Biochemist: The target is a putative acetyltransferase from Actinomycetes: MPTAPTPVVLEGRLVRLEPLSTAHVPALFAAGGRDEEVWRHLSAPTPQTEDDLRAIVTARLADAARGHRLPLAVLDRASTAAIGTTNLHSWDVRTGRIEIGGSWLGRRWWRTGANREAKLLLMAHAFDTLGFTEIRWRVDAANTRSRQAVTRLGARPANPAAASSASHGLLHYTLPATTWPATRTRLTADR

The starting nanobody, numbered sequentially along its chain, is: QVQLQESGGGLVQAGGSLRLSCAASGRTSNIFIMGWYRQAPGKERELVATITRSGWAFYADSVRGRFTIARDNAKNTVYLQMNSLNPEDTAVYYCNALAYGQSRTATYDYWGQGTQVTVSS

Predicted starting complex, target first:
């Protein structure tokens, strides 16, 4: 059986993932606050002040305290500044399923390799360290960018017929551990 | 010190509505977030909704679209409008306020005594 997530630090070449805390809020706000494009498909409204973002972080930490989420800050290693967040959540050790979500980076770090490495670190942790057998994403059908991104990782819709016709609502994408070695190779080679 | 006083709880039938209020008194100038948590018997306390001084609001998934939080900064009061209630909403609802300490990296929680909400089927 897989192991339930607990706080962890994951080190890469470009980024470091560490447990989210309120100390990250000023840098996170500088990275992605007020930026409607960063927040457009996330469940929270775009934060307009540091205190707005602190409210989001506090809610994630409350979920973490109950064992329902592992929220992580993504830090740029060069500057040590927090530049975004990602989460493990909705895991079930009996079925071997785990979800990744609530992920964002400040727009300055899009297409810099930061997101690719953050995904590599987090997916390697879930599959290789914790022993989960399936990673899932919930993606708004209207969020074409995210649908394409998870598909490039090798994830496929849980219900392909629904996904082919959907224009709104949430779609579920899955990536089984059996395809993870190919995904890992792609993510590592493109660094 | 901050004191929080909840009101508005009670018994309501499924599908009904209820409005909770929470008034803050004491050293309220340091409060930057107010909100509501709830705890059903045998369960952990969970977030329901929070609101910042600027009016930015965040909701738990289970209540989004049914509950609305609002804040009157002049009265240091937060409200929770609960619509389309179902039996799973039955809990003690606690008002919460977060206030800064000497530095903006230190925060302190304040809690009300709680108000019971019971939704009958």
């Amino acid at each position: 059986m897989p192991t339930a997530p607990t706080p962890v630090v994951l080190e890469g070449r470009l980024v470091r993932l560490e447990p989210l805390s309120t100390a990250h809020v000023p840098a996170l706000f500088a990275a992605g606050g007020r930026d409607e494009e960063v927040w457009r498909h996330l469940s929270a409204p775009t934060p307009q002040t540091e205190d707005d973002l602190r409210a989001i972080v506090t809610a994630r930490l409350a979920d973490a305290a109950r064992g329902h989420r592992l929220p992580l800050a993504v830090l740029d290693r060069a500057s040590t500044a927090a530049i975004g967040t990602t989460n493990l959540h909705s895991w079930d050790v009996r079925t071997g399923r785990i979800e990744i979500g609530g992920s964002w980076l400040g727009r300055r770090w899009w297409r810099t390799g930061a997101n690719r490495e953050a995904k590599l670190l987090l997916m390697a942790h879930a599959f290789d360290t914790l022993g989960f057998t399936e990673i899932r994403w919930r993606v708004d059908a209207a969020n074409t960018r995210s649908r394409q991104a998870v598909t490039r990782l090798g994830a496929r819709p849980a219900n392909p017929a629904a996904a082919s016709s959907a224009s709104h609502g949430l779609l579920h994408y899955t990536l089984p551990a059996t395809t993870w070695p190919a995904t890992r190779t792609r993510l590592t080679a493109d660094r | 010190q901050v004191q929080l006083q909840e009101s508005g709880g009670g018994l309501v039938q499924a599908g009904g509505s209820l409005r909770l209020s929470c008034a803050a008194s004491g050293r309220t100038s340091n409060i930057f977030i107010m909100g509501w948590y709830r705890q059903a018997p045998g369960k952990e306390r969970e977030l329901v909704a929070t609101i910042t001084r600027s009016g930015w609001a965040f909701y738990a998934d289970s209540v989004r679209g049914r509950f609305t939080i609002a804040r009157d900064n002049a009265k240091n009061t937060v409200y929770l409008q609960m619509n389309s209630l179902n039996p799973e909403d039955t809990a003690v609802y606690y008002c919460n306020a977060l206030a800064y300490g000497q530095s903006r990296t230190a925060t302190y929680d304040y809690w009300g005594q709680g108000t019971q909400v019971t939704v009958s089927s």

Structural biologist: Every structure and binding outcome here is a prediction from a modeled interface, not a measurement.

Biochemist: What does the first trial, Y100->E in the binder's CDR3, do?

Structural biologist: It is predicted to weaken binding greatly. Y100 hydrogen-bonds to target D51 and R54 and lies against R54, whereas the glutamate variant has no reliable placement. Glutamate could pair with arginine, but it probably suffers from repulsion by D51 and the missing ring. The starting design remains the running best.

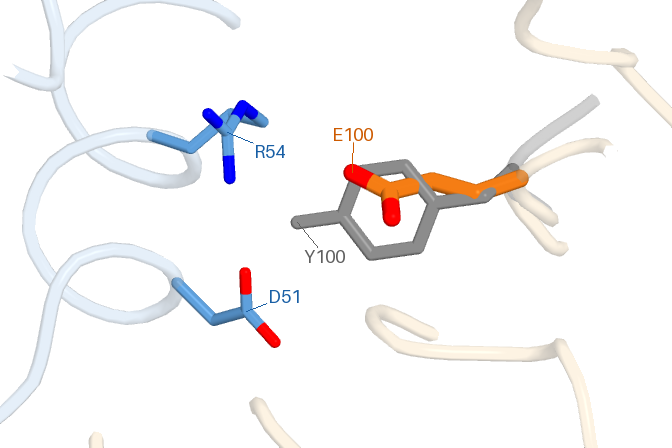
Y100->E is overlaid on the earlier pose, with the old side chain gray, the new one orange, and target D51 and R54 blue. Each close-up shows one of several predicted models, with close polar atoms joined by dashes; the text goes by what most predictions agree on, which may be fewer bonds.

Biochemist: What about F32->L in CDR1?

Structural biologist: That is expected to reduce affinity sharply. F32 rests against target D51 and R54, and with leucine the binding arrangement becomes uncertain. Hydrophobicity alone seems insufficient; a flat ring may fit better against these helix side chains.

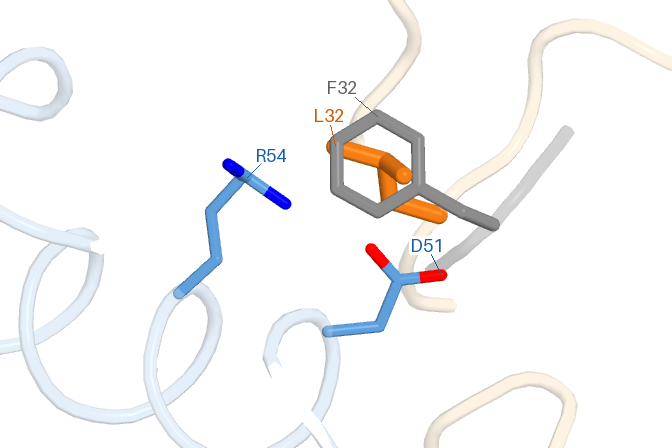
F32->L is shown beside target D51 and R54.

Biochemist: And W56->L in CDR2?

Structural biologist: A large weakening of binding is predicted. W56 spans target loop residues A44, P45 and P47 and helix residues D52, A55 and I56, and hydrogen-bonds to the backbone of P45 and T46. No convincing complex emerges with leucine, which is smaller and has no side-chain hydrogen-bond donor.

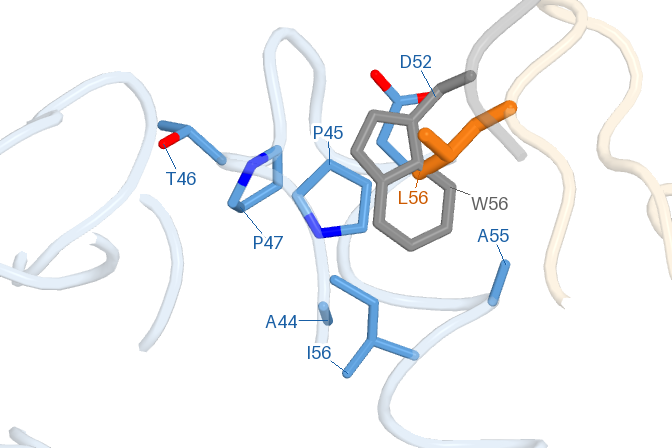
W56->L appears with target A44 to P47, D52, A55 and I56.

Biochemist: How does pairing S54->Y with F58->W in CDR2 turn out?

Structural biologist: Together they are expected to reduce affinity severely. Binder S54 hydrogen-bonds to target D52, while F58 sits against target A44 and A59. Both replacements are larger and might crowd the interface, but the variant's position is uncertain and I cannot separate their effects.

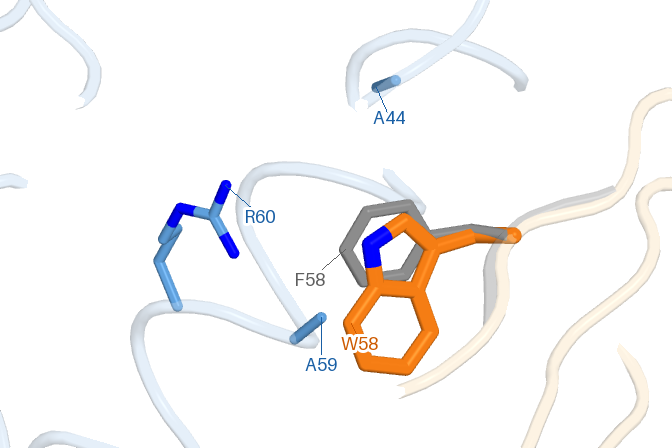
F58->W is overlaid on the earlier pose near target A44, A59 and R60.

Biochemist: What happens with F58->I alone?

Structural biologist: Binding is predicted to weaken greatly. There is no dependable model to show what replaces the ring's contacts with target A44 and A59. Isoleucine branches right beside the backbone, which may be an awkward shape here.

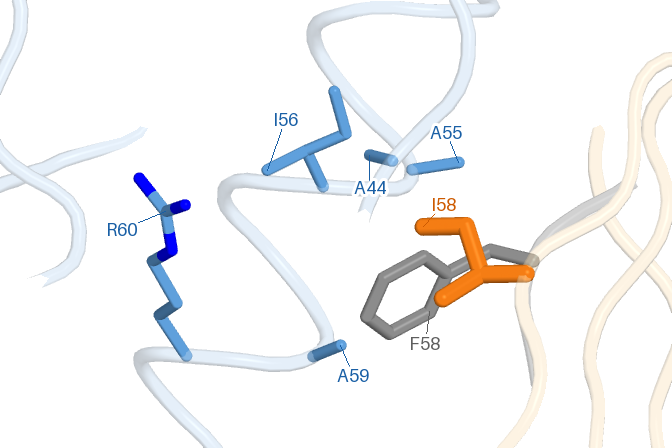
F58->I is drawn among target A44, A55, I56, A59 and R60.

Biochemist: And W56->M together with A57->V?

Structural biologist: This pair is expected to reduce affinity steeply, and it leaves the pose unresolved. Binder A57 only grazes target P45, whereas W56 bridges the target's loop and helix. Flexible methionine may replace that rigid ring poorly, though the valine could also contribute.

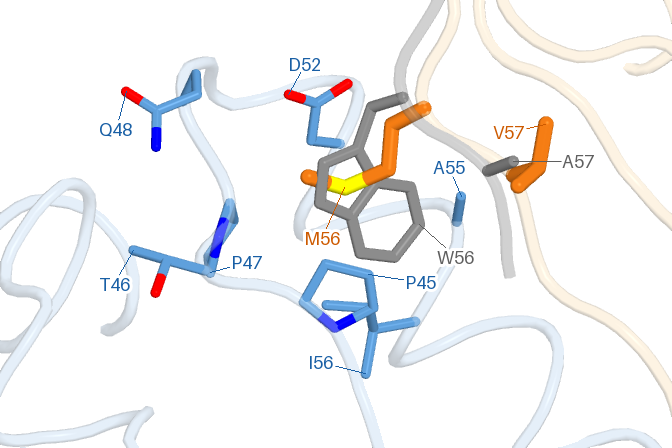
W56->M and A57->V appear with target P45 to Q48, D52, A55 and I56.

Biochemist: What does T52->L in CDR2 do?

Structural biologist: It is predicted to weaken binding by a wide margin. Binder T52 both touches and hydrogen-bonds to target D52, and the variant cannot be placed reliably. Leucine would put a larger, nonpolar group beside a carboxylate that probably prefers a hydroxyl.

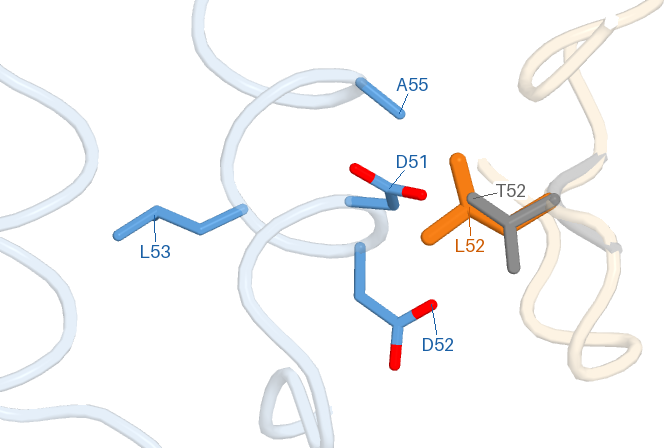
T52->L is overlaid on the earlier pose beside target D51, D52, L53 and A55.

Biochemist: How about S54->G?

Structural biologist: That is expected to reduce affinity, though less drastically than the earlier mutations. Serine's hydrogen bond to target D52 disappears, and glycine makes no lasting contact. Losing the hydroxyl is a plausible cause, as is a more flexible CDR2.

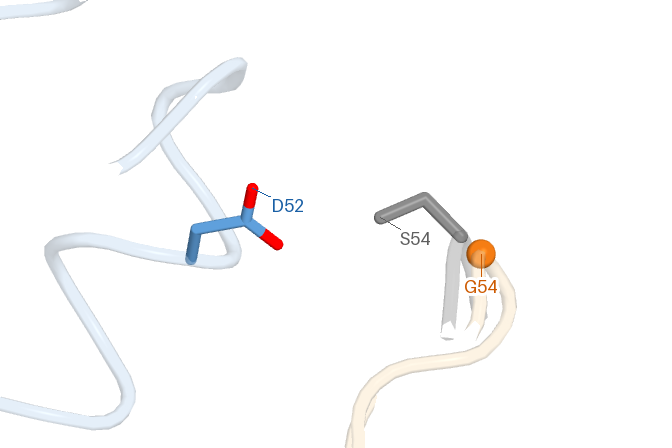
S54->G is shown next to target D52.

Biochemist: What comes of W56->H?

Structural biologist: Much weaker binding is predicted, with no trustworthy pose. Histidine is aromatic and can donate a hydrogen bond, but its small, polar ring probably cannot reach from target P45 and P47 across to I56 as tryptophan does.

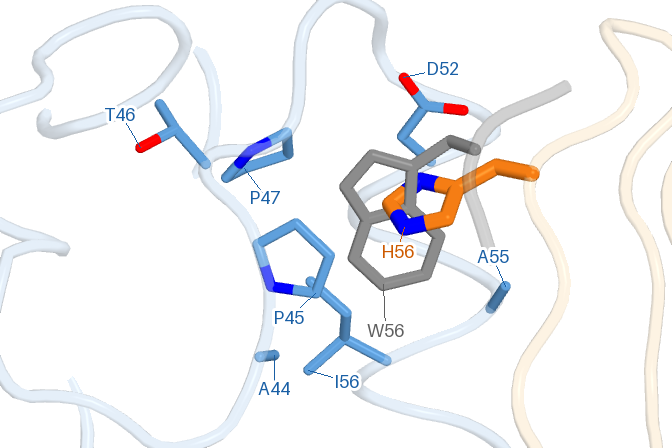
W56->H is drawn with target A44 to P47, D52, A55 and I56.

Biochemist: And W56->I?

Structural biologist: It too is expected to reduce affinity greatly, and the complex is again poorly defined. Isoleucine offers neither tryptophan's broad face nor a ring NH for the target backbone, suggesting that this site needs more than a greasy side chain.

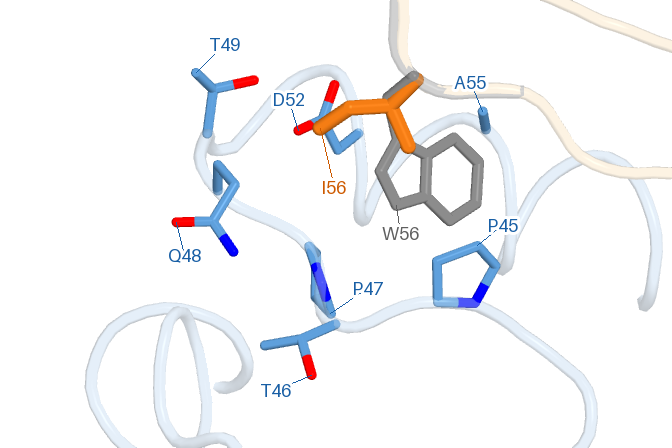
W56->I is overlaid on the earlier pose near target P45 to T49, D52 and A55.

Biochemist: What if T52->R is combined with Y100->E?

Structural biologist: The combination is predicted to weaken binding severely. It removes the threonine that bonds to target D52 and the tyrosine that bonds to target D51 and R54, and no clear arrangement takes over. Y100->E fares very poorly alone, so arginine's own effect is unknown. The starting design is still the running best.

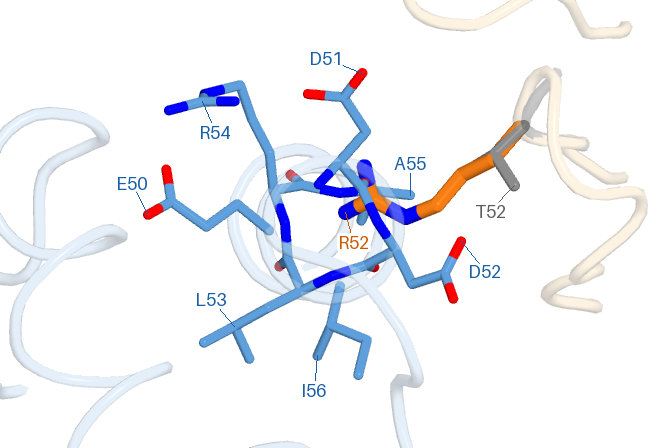
T52->R is overlaid on the earlier pose along target E50 to I56.

Biochemist: What about I33->L in CDR1 with T50->A in CDR2?

Structural biologist: This pair is predicted to strengthen binding and becomes the running best. Binder L33 touches target A55, as isoleucine does, while the faint contact between binder T50 and A55 is lost. Nearby, binder F58 shifts from target A44 to A55, and W56 leaves A55. This trial alone cannot tell us which mutation helps.

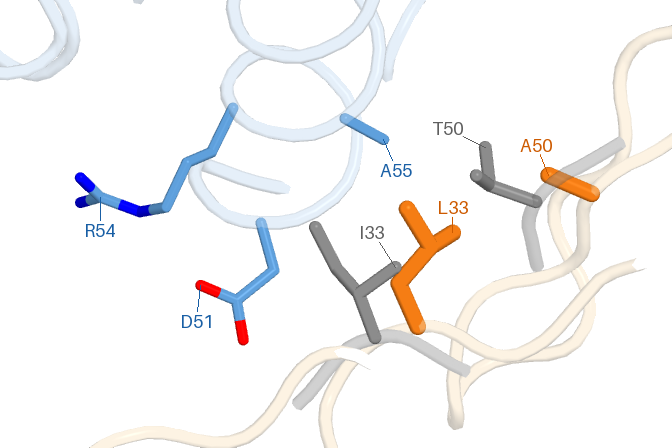
I33->L and T50->A appear with target D51, R54 and A55.

Biochemist: From that design, what does the reversal A50->T do?

Structural biologist: It is expected to enhance affinity further, giving a running best that differs from the start only by I33->L. That isolates the leucine as helpful, although its contact with target A55 does not reveal why. Neither residue at binder position 50 holds a steady contact here, but W56 regains target A55 and F58 returns from A55 to target A44. Threonine may therefore act indirectly, by positioning its neighbors.

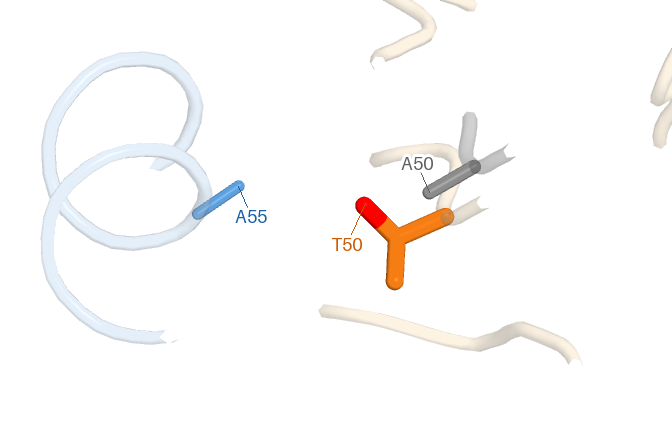
A50->T is shown near target A55.

Biochemist: How does F32->N fare?

Structural biologist: It is predicted to weaken binding greatly, and the variant has no well-defined pose. Asparagine could in principle hydrogen-bond to target D51 or R54, but that apparently cannot replace a ring lying against both.

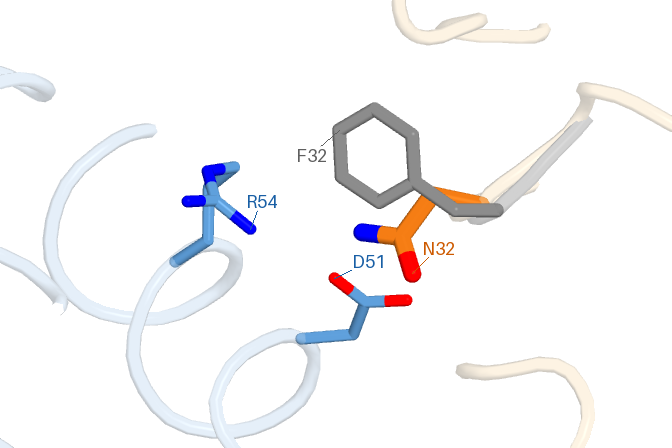
F32->N is overlaid on the earlier pose beside target D51 and R54.

Biochemist: And W56->V with F58->I?

Structural biologist: A large reduction in affinity is expected. Binder V56 keeps only target P45 and D52, without the backbone hydrogen bonds, and I58 meets target A55 and I56 instead of A44. In the binder's framework, E46 gains a salt bridge to target R66, while E44 loses its hydrogen bond to target H68. The diminished grip on the loop probably matters, but F58->I is also unfavorable alone, so either mutation could be responsible.

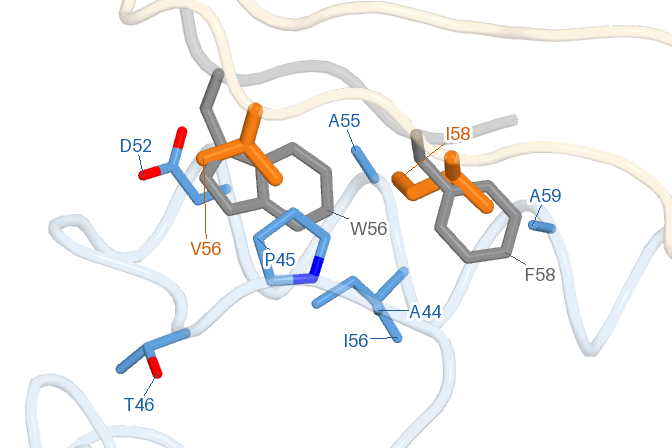
W56->V and F58->I appear with target A44 to T46, D52, A55, I56 and A59.

Biochemist: What does F32->S do?

Structural biologist: It is predicted to weaken binding sharply. Serine hydrogen-bonds to target D51 but gives up the ring's packing against D51 and R54. Binder L33, E46 and T52 pick up contacts with target R54, R66 and D51, respectively. Meanwhile, hydrogen bonds vanish from binder E44 to target H68, and from binder W56 and R64 to the target backbone at P45 and S43. The ring may help seat the whole interface.

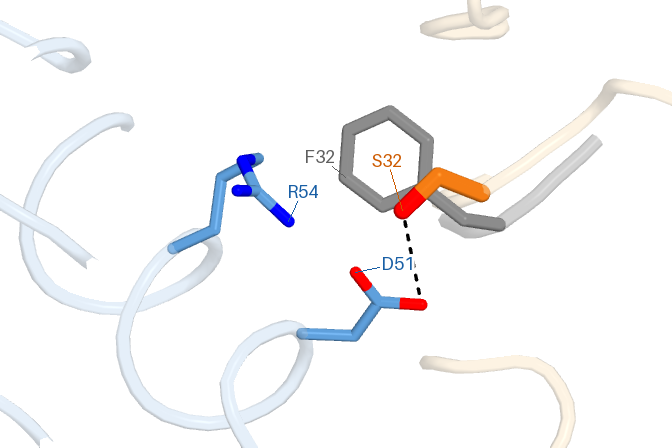
F32->S is drawn beside target D51 and R54.

Biochemist: What about Q102->P in CDR3?

Structural biologist: Predicted affinity is essentially unchanged. Neither glutamine nor proline engages the target consistently, which probably explains the tolerance. The running best keeps Q102.

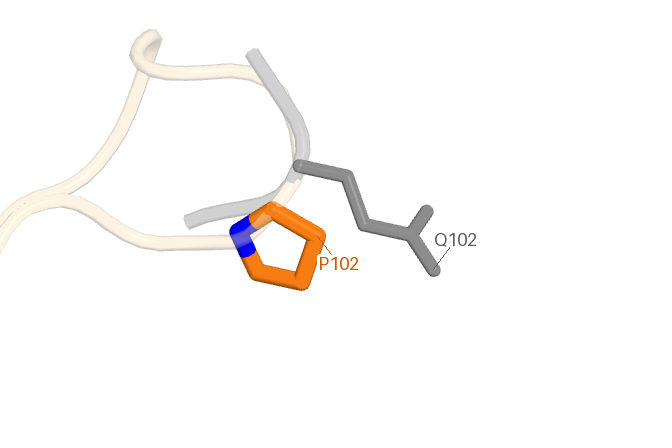
Q102->P is shown with no target residue close enough to draw.

Biochemist: And F58->L?

Structural biologist: That is expected to enhance affinity, and it joins I33->L in the running best. Leucine keeps the contact with target A44, while binder W56 loses target A55 and binder R64 loses its backbone hydrogen bond to target S43. These contacts do not explain the gain. Leucine may simply fit better, being smaller than the aromatics and branching farther from the backbone than isoleucine.

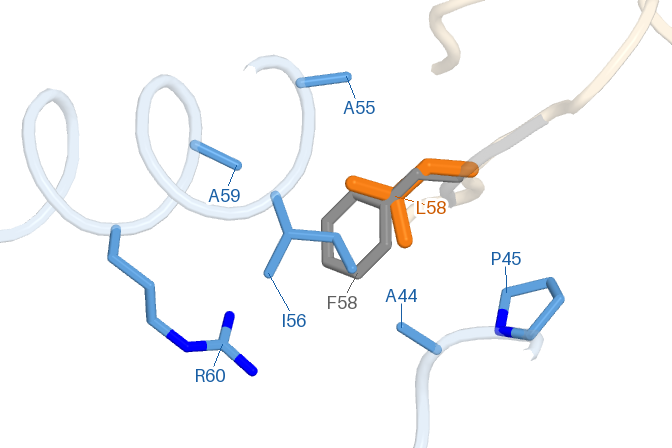
F58->L appears among target A44, P45, A55, I56, A59 and R60.

Biochemist: Which design is best overall?

Structural biologist: The one carrying I33->L and F58->L, which together are predicted to strengthen binding greatly over the start, with a confidently modeled interface: QVQLQESGGGLVQAGGSLRLSCAASGRTSNIFLMGWYRQAPGKERELVATITRSGWALYADSVRGRFTIARDNAKNTVYLQMNSLNPEDTAVYYCNALAYGQSRTATYDYWGQGTQVTVSS

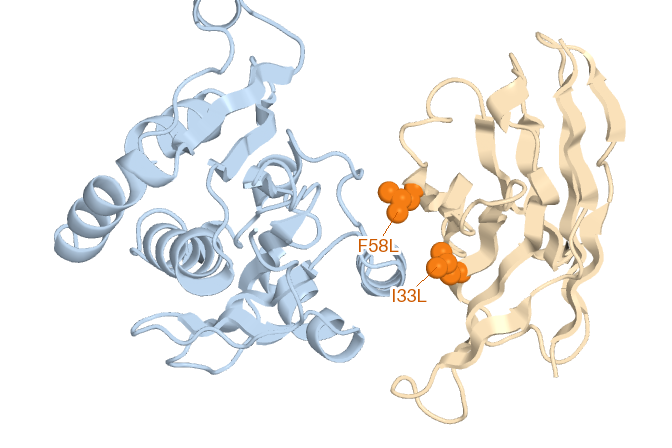
The whole final complex shows the target in pale blue and the binder in pale orange, with the side chains from I33->L and F58->L as orange spheres.

Biochemist: So what does this target want from a binder?

Structural biologist: The predictions favor aromatic anchors. Binder W56 bridges target P45, P47, D52 and I56 and hydrogen-bonds to the T46 backbone. F32 and Y100 cover target D51 and R54, with the tyrosine also hydrogen-bonding to both. Near target D52, small hydroxyl side chains are favored at binder positions 52 and 54, although only T52 shows that hydrogen bond in the final model.

Leucine is preferred at binder positions 33 and 58, against target A55 and A44, and threonine over alanine at 50. The final model also places binder L98 against target T58 and has salt bridges from binder E44 to target R66 and binder R104 to target D51, though no trial tests those positions.

The predictions argue against shrinking the anchors, even in exchange for a hydrogen bond, and against glutamate at binder position 100, leucine at 52, glycine at 54 or isoleucine at 58. They favor keeping the anchoring rings and hydroxyls while adjusting the shape of the hydrophobic side chains beside them.